Q: The target is bacterial thioredoxin: MGSSHVIEVNDLNFAQEVLQTDTPVLVDFSASWCAPCKRLAPIVDEIAAETAGEVKVVKLDVDASPEAAQRFGIRGLPTVVAFQKGEPVGRHVGLTNKKTLLALLGR

The starting nanobody, numbered sequentially along its chain, is: QVQLVESGGGLVRPGGSLRLSCAASGSILYLPRMGWYRQAPGKQRELVARIIGGRIKNYADSVKGRFTISRDNAKNAVYLQMNSLKPEDTAVYYCNAAEEGYDARLYWGQGTQVTVSS

A: All structures and binding outcomes here are a model's predictions, not experimental measurements.

Q: Binder R105, in CDR3, only grazes target R75 and G76. What does R105T do?

A: Computed binding goes up sharply, making this mutant the running best. Threonine grazes the same pair, but binder P32 now meets target W33, and binder E100 reaches target P36 and the A35 backbone. Some framework contacts are lost. The shorter, branched side chain may help CDR3 settle differently.

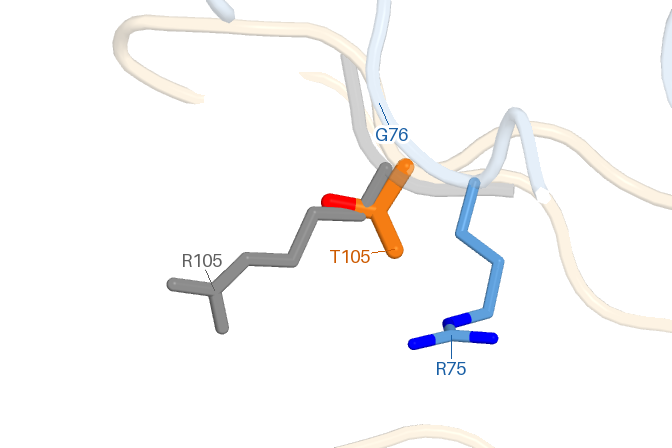
R105T beside target R75 and G76, with the old side chain gray, the new one orange and target residues blue. The close-ups each come from a single predicted structure, whose polar contacts are dashed; some don't hold up in repeat predictions, and the text doesn't count them.

Q: In CDR1, R33 lies against target W33 and forms a salt bridge with D63, while E100 has those A35 and P36 contacts. What about R33M/E100P?

A: Computed binding goes down steeply, and no reliable pose emerges. Losing the salt bridge or constraining CDR3 with proline could each be responsible.

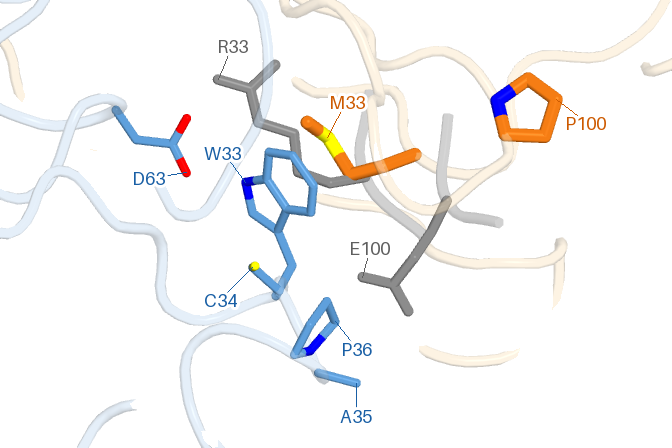
R33M/E100P with target W33, C34, A35, P36 and D63.

Q: Binder I52, in CDR2, and A104 both touch target W33, and A104 shares a backbone hydrogen bond with target L77. How does I52L/A104T fare?

A: It takes computed binding down. Both positions keep those contacts and threonine adds packing against L77, but binder L106 loses W33. The larger threonine may crowd that spot, though neither mutation is isolated.

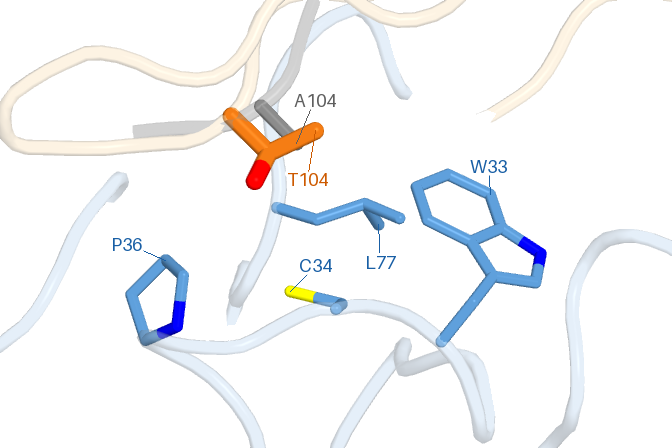
A104T with target W33, C34, P36 and L77.

Q: Binder R55 has no stable contact, while D103 touches target G94 and hydrogen-bonds to the L95 backbone. What follows from R55S/D103Y?

A: Computed binding goes up, and both mutations join the running best. S55 makes no lasting contact, whereas Y103 spreads over target G76, V93 and G94. Binder E100 loses its contacts. The ring plausibly covers this uncharged patch better than aspartate, although R55S may contribute.

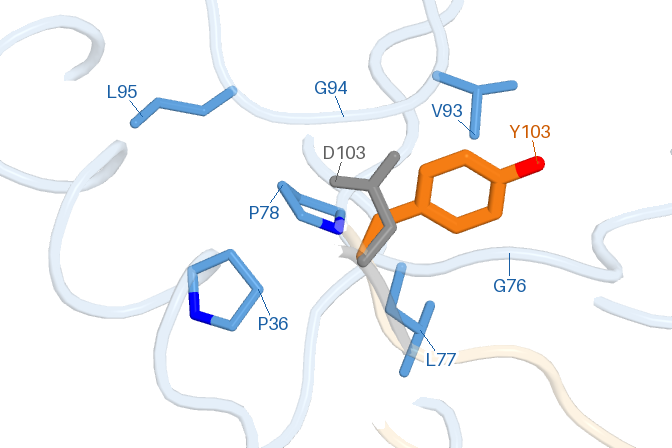
D103Y amid target residues including G76, V93, G94 and L95.

Q: And R33K/I52V, where both old residues touch target W33 and the arginine pairs with D63?

A: Computed binding is about level, so the running best stands. Those contacts persist, while binder Y37 and R50 gain hydrogen bonds to target D63 and S32, respectively. Both swaps appear to conserve the relevant chemistry.

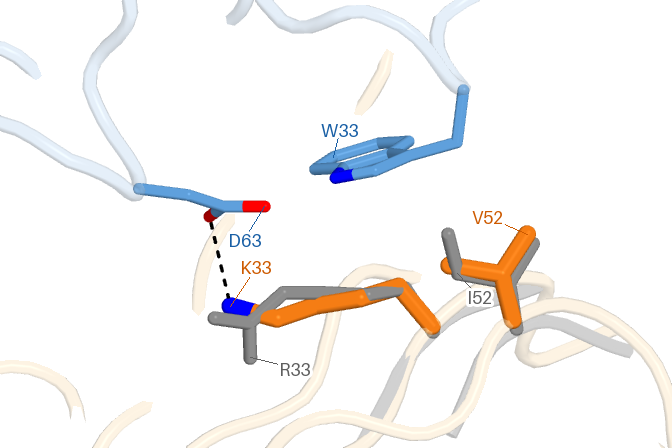
R33K/I52V with target W33 and D63.

Q: Binder R50 also forms a salt bridge with target D63, and Y102 brushes target P36 and L95. What happens with R50T/Y102I?

A: Computed binding goes down. T50 has no steady partner, I102 only skims P36, and binder P32 loses target W33. The salt bridge disappears too, but this pair cannot show which change matters.

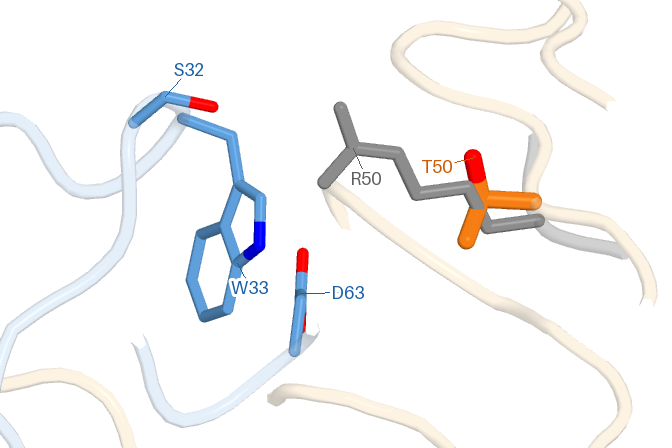
R50T with target S32, W33 and D63.

Q: What about R33K/Y102D, changing the arginine on target W33 and D63 and the tyrosine near P36 and L95?

A: Computed binding goes up, giving a new running best. K33 keeps both contacts, D102 just brushes P36, and binder Y37 gains a hydrogen bond to D63. That bond also appears in the neutral R33K/I52V mutant, so the contacts don't fully explain the gain.

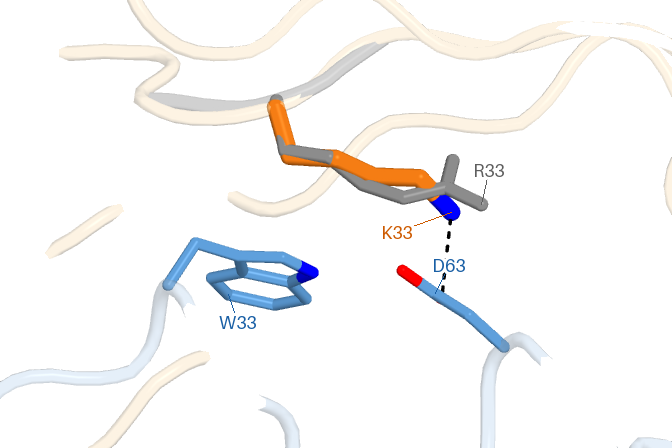
R33K with target W33 and D63.

Q: Binder L29, in CDR1, has no consistent target contact. Does L29A matter?

A: Computed binding hardly moves, and the mutation is left behind. Alanine makes no steady contact either, which probably explains the indifference.

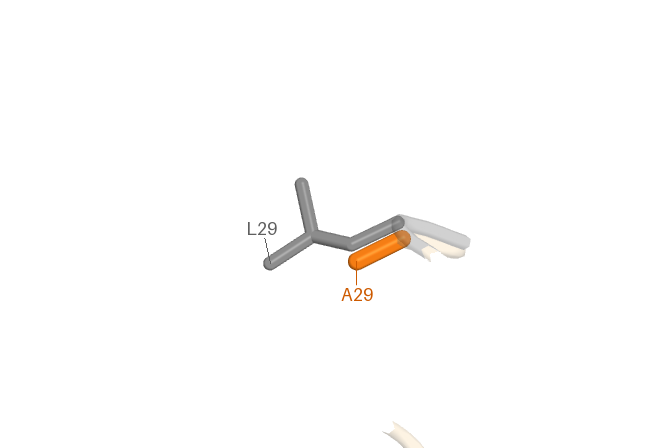
L29A, with no target residue near enough to draw.

Q: Binder M34 also lacks a stable contact, while I52 rests on target W33. What does M34R/I52V give?

A: Computed binding goes far down, with no dependable pose. Position 34 usually faces a nanobody's core, so a charge there may disturb the fold.

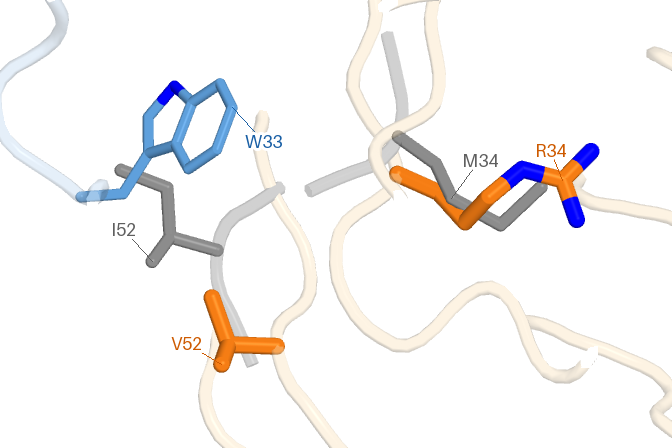
M34R/I52V with target W33.

Q: Binder P32 touches target W33. L106 sits against W33, R75 and L77, bonding backbone to backbone with R75. How about P32R/L106F?

A: This sends computed binding down sharply. All those contacts survive, and F106 even adds target V62, so lost contacts are not the explanation. Extra bulk or the loss of proline's rigidity might be.

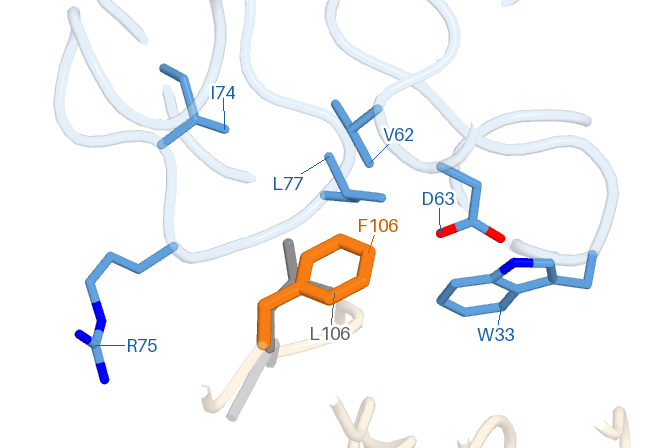
L106F with target W33, V62, D63, I74, R75 and L77.

Q: Binder D102 skims target P36, and Y103 covers target G76 and V93. What comes of D102L/Y103V?

A: Computed binding stays about the same, and neither mutation is kept. Leucine and valine make the same contacts as before, suggesting that this patch can accept a nonpolar side chain without a ring.

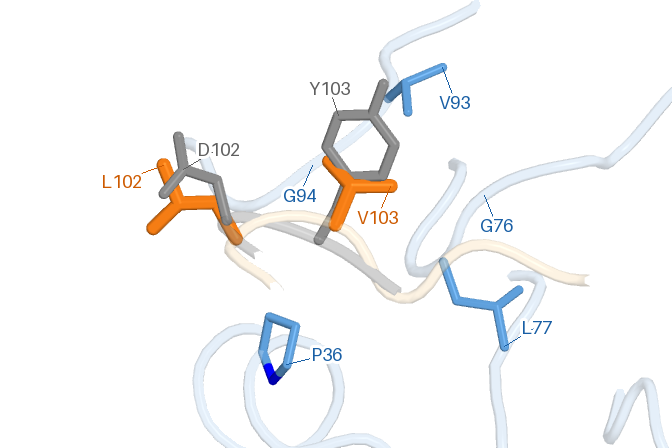
D102L/Y103V with target P36, G76, L77, V93 and G94.

Q: And K33N/D102Y, replacing the lysine on target W33 and D63 and the aspartate near P36?

A: Computed binding goes down a long way. N33 still touches W33 but makes no salt bridge, and Y102 grazes target P36 and L95. Binder R50 gains W33, P32 loses it, and Y37 loses its bond to the D63 backbone. The missing positive charge is a likely cause, though restoring tyrosine may also cost something.

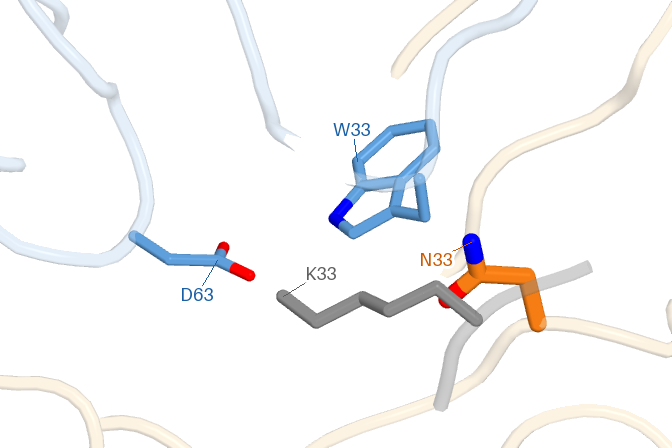
K33N with target W33 and D63.

Q: Binder E100 has no firm contact in the running best. What does E100L change?

A: Computed binding is essentially unchanged, so glutamate stays. Leucine reaches target P36, while binder Y37 loses its bond to the target D63 backbone, perhaps an even trade.

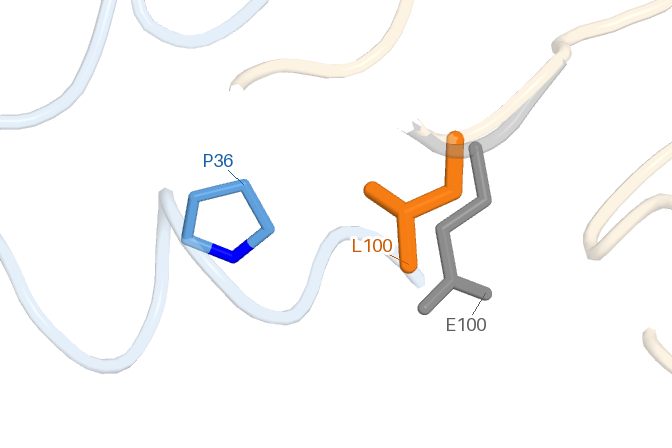
E100L with target P36.

Q: What if R50L alone replaces the arginine paired with target D63?

A: Computed binding holds steady, and the running best keeps arginine. Leucine rests against D63 without a salt bridge, and binder Y37 loses one hydrogen bond to it. The charge at 50 therefore seems dispensable, at least with K33 present.

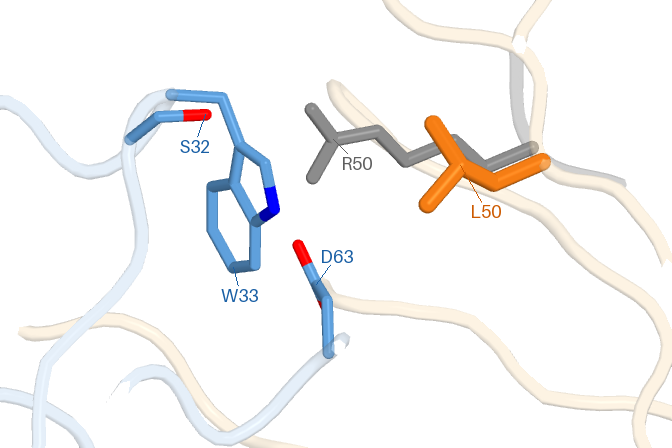
R50L with target S32, W33 and D63.

Q: Binder K33 engages target W33 and D63, while G54 has no regular partner. How does K33M/G54E do?

A: Computed binding goes down heavily. Methionine keeps W33 but cannot pair with D63, and E54 finds no stable contact. This again suggests that the charge at 33 matters, although replacing glycine could also strain CDR2.

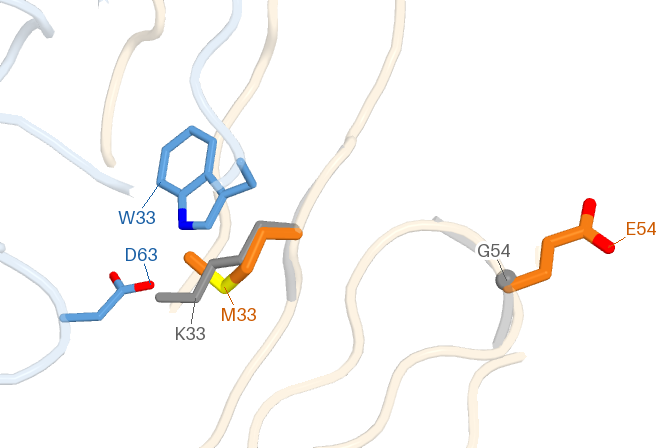
K33M/G54E with target W33 and D63.

Q: What about I52L by itself, at that contact with target W33?

A: There is no real shift in computed binding, and isoleucine stays. Leucine touches W33 as well. That points toward A104T as the trouble in I52L/A104T, though the background differs.

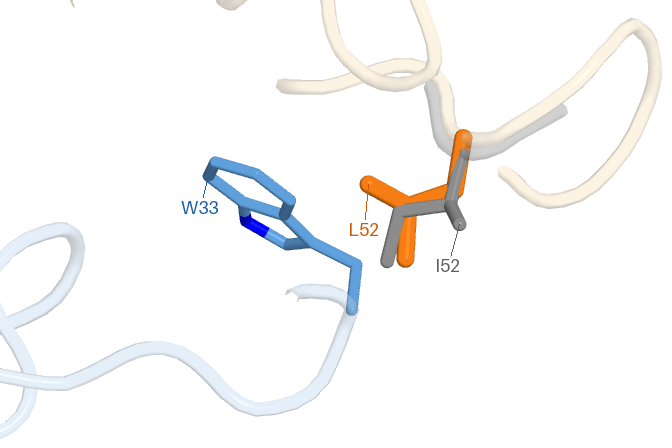
I52L with target W33.

Q: Binder A98 lies against target W33, as does K33 while pairing with D63. What is the result of K33I/A98F?

A: Computed binding goes down drastically, leaving no trustworthy pose. Isoleucine removes the charge, and phenylalanine may be too large for alanine's space.

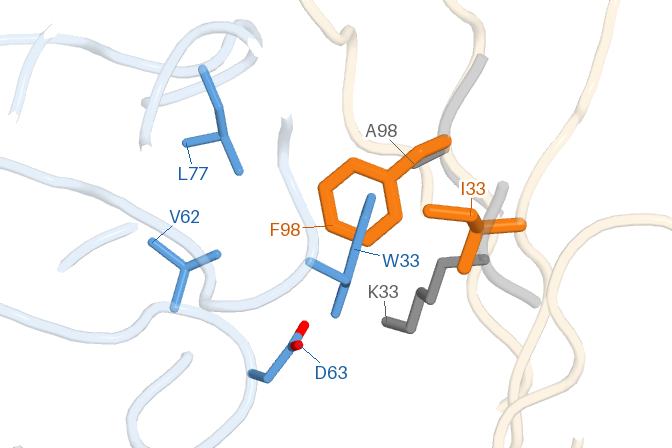
K33I/A98F with target W33, V62, D63 and L77.

Q: With binder I52 on target W33 and Y103 on target G76 and V93, how does I52V/Y103Q compare?

A: Here computed binding goes down. Valine retains W33, but glutamine only brushes G76, V93 and their neighbors. Poorer packing by a polar side chain at 103 is plausible, though I52V may share the blame.

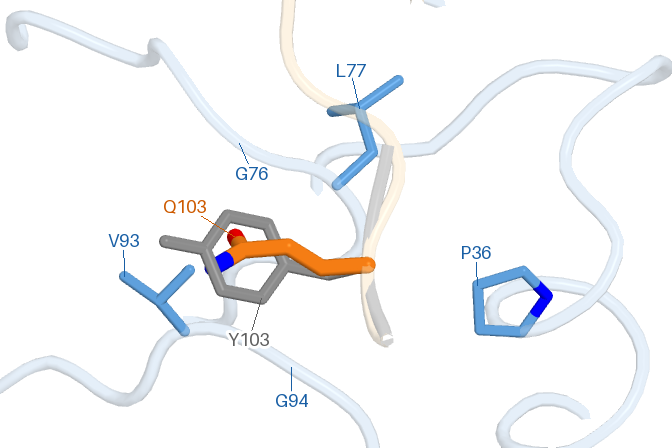
Y103Q with target P36, G76, L77, V93 and G94.

Q: And Y103D/L106F, changing that same tyrosine and the leucine against target W33, R75 and L77?

A: Computed binding goes down greatly, and the binder cannot be placed with confidence. Aspartate may forfeit the tyrosine's packing, and phenylalanine may crowd the interface.

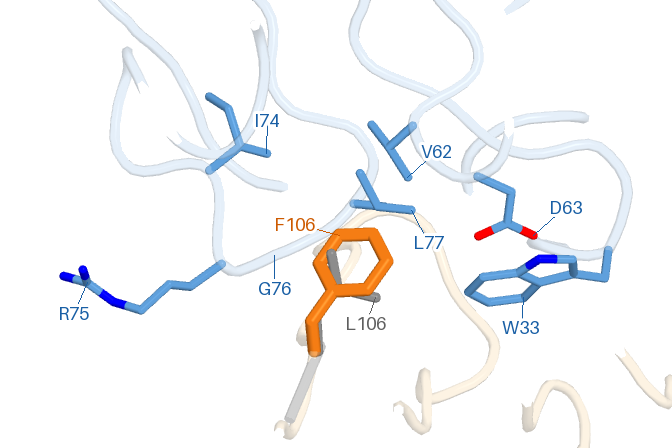
L106F laid onto the earlier design's pose, with target W33, V62, D63, I74, R75, G76 and L77.

Q: Which design is best overall?

A: The one carrying R33K/R55S/Y102D/D103Y/R105T. Its computed binding is far above the start's, and its interface is predicted with confidence. Its sequence is: QVQLVESGGGLVRPGGSLRLSCAASGSILYLPKMGWYRQAPGKQRELVARIIGGSIKNYADSVKGRFTISRDNAKNAVYLQMNSLKPEDTAVYYCNAAEEGDYATLYWGQGTQVTVSS

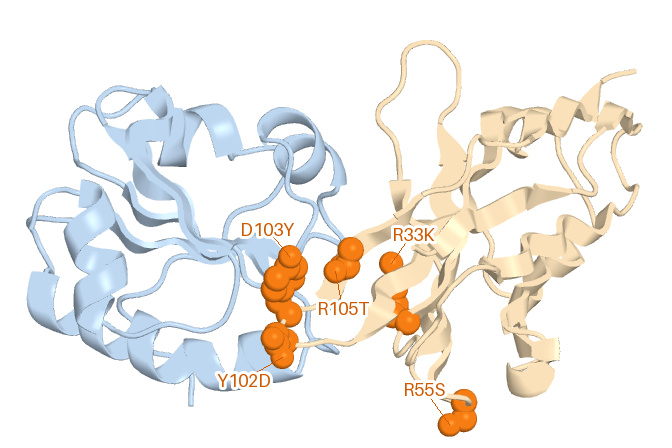
The whole final complex, with the target pale blue, the binder pale orange and side chains that differ from the start as orange spheres.

Q: What does this target want from a binder?

A: The predictions favor surrounding target W33 with binder P32, K33, I52, A98, A104 and L106, while the backbones of 104 and 106 hydrogen-bond to target L77 and R75. Target D63 appears to want a positive side chain at binder position 33, supported by hydrogen bonds from framework Y37. In CDR3, the predictions favor threonine over arginine at 105, the one gain traced to a single mutation, and tyrosine or valine at 103 against target G76 and V93. Leucine is tolerated at binder positions 50, 52 and 100.

They disfavor an uncharged residue at 33, arginine at 32 or 34, aspartate or glutamine at 103, and extra bulk at 98, 104 or 106. Each of those warnings rests on paired mutations, so the individual causes remain inferences.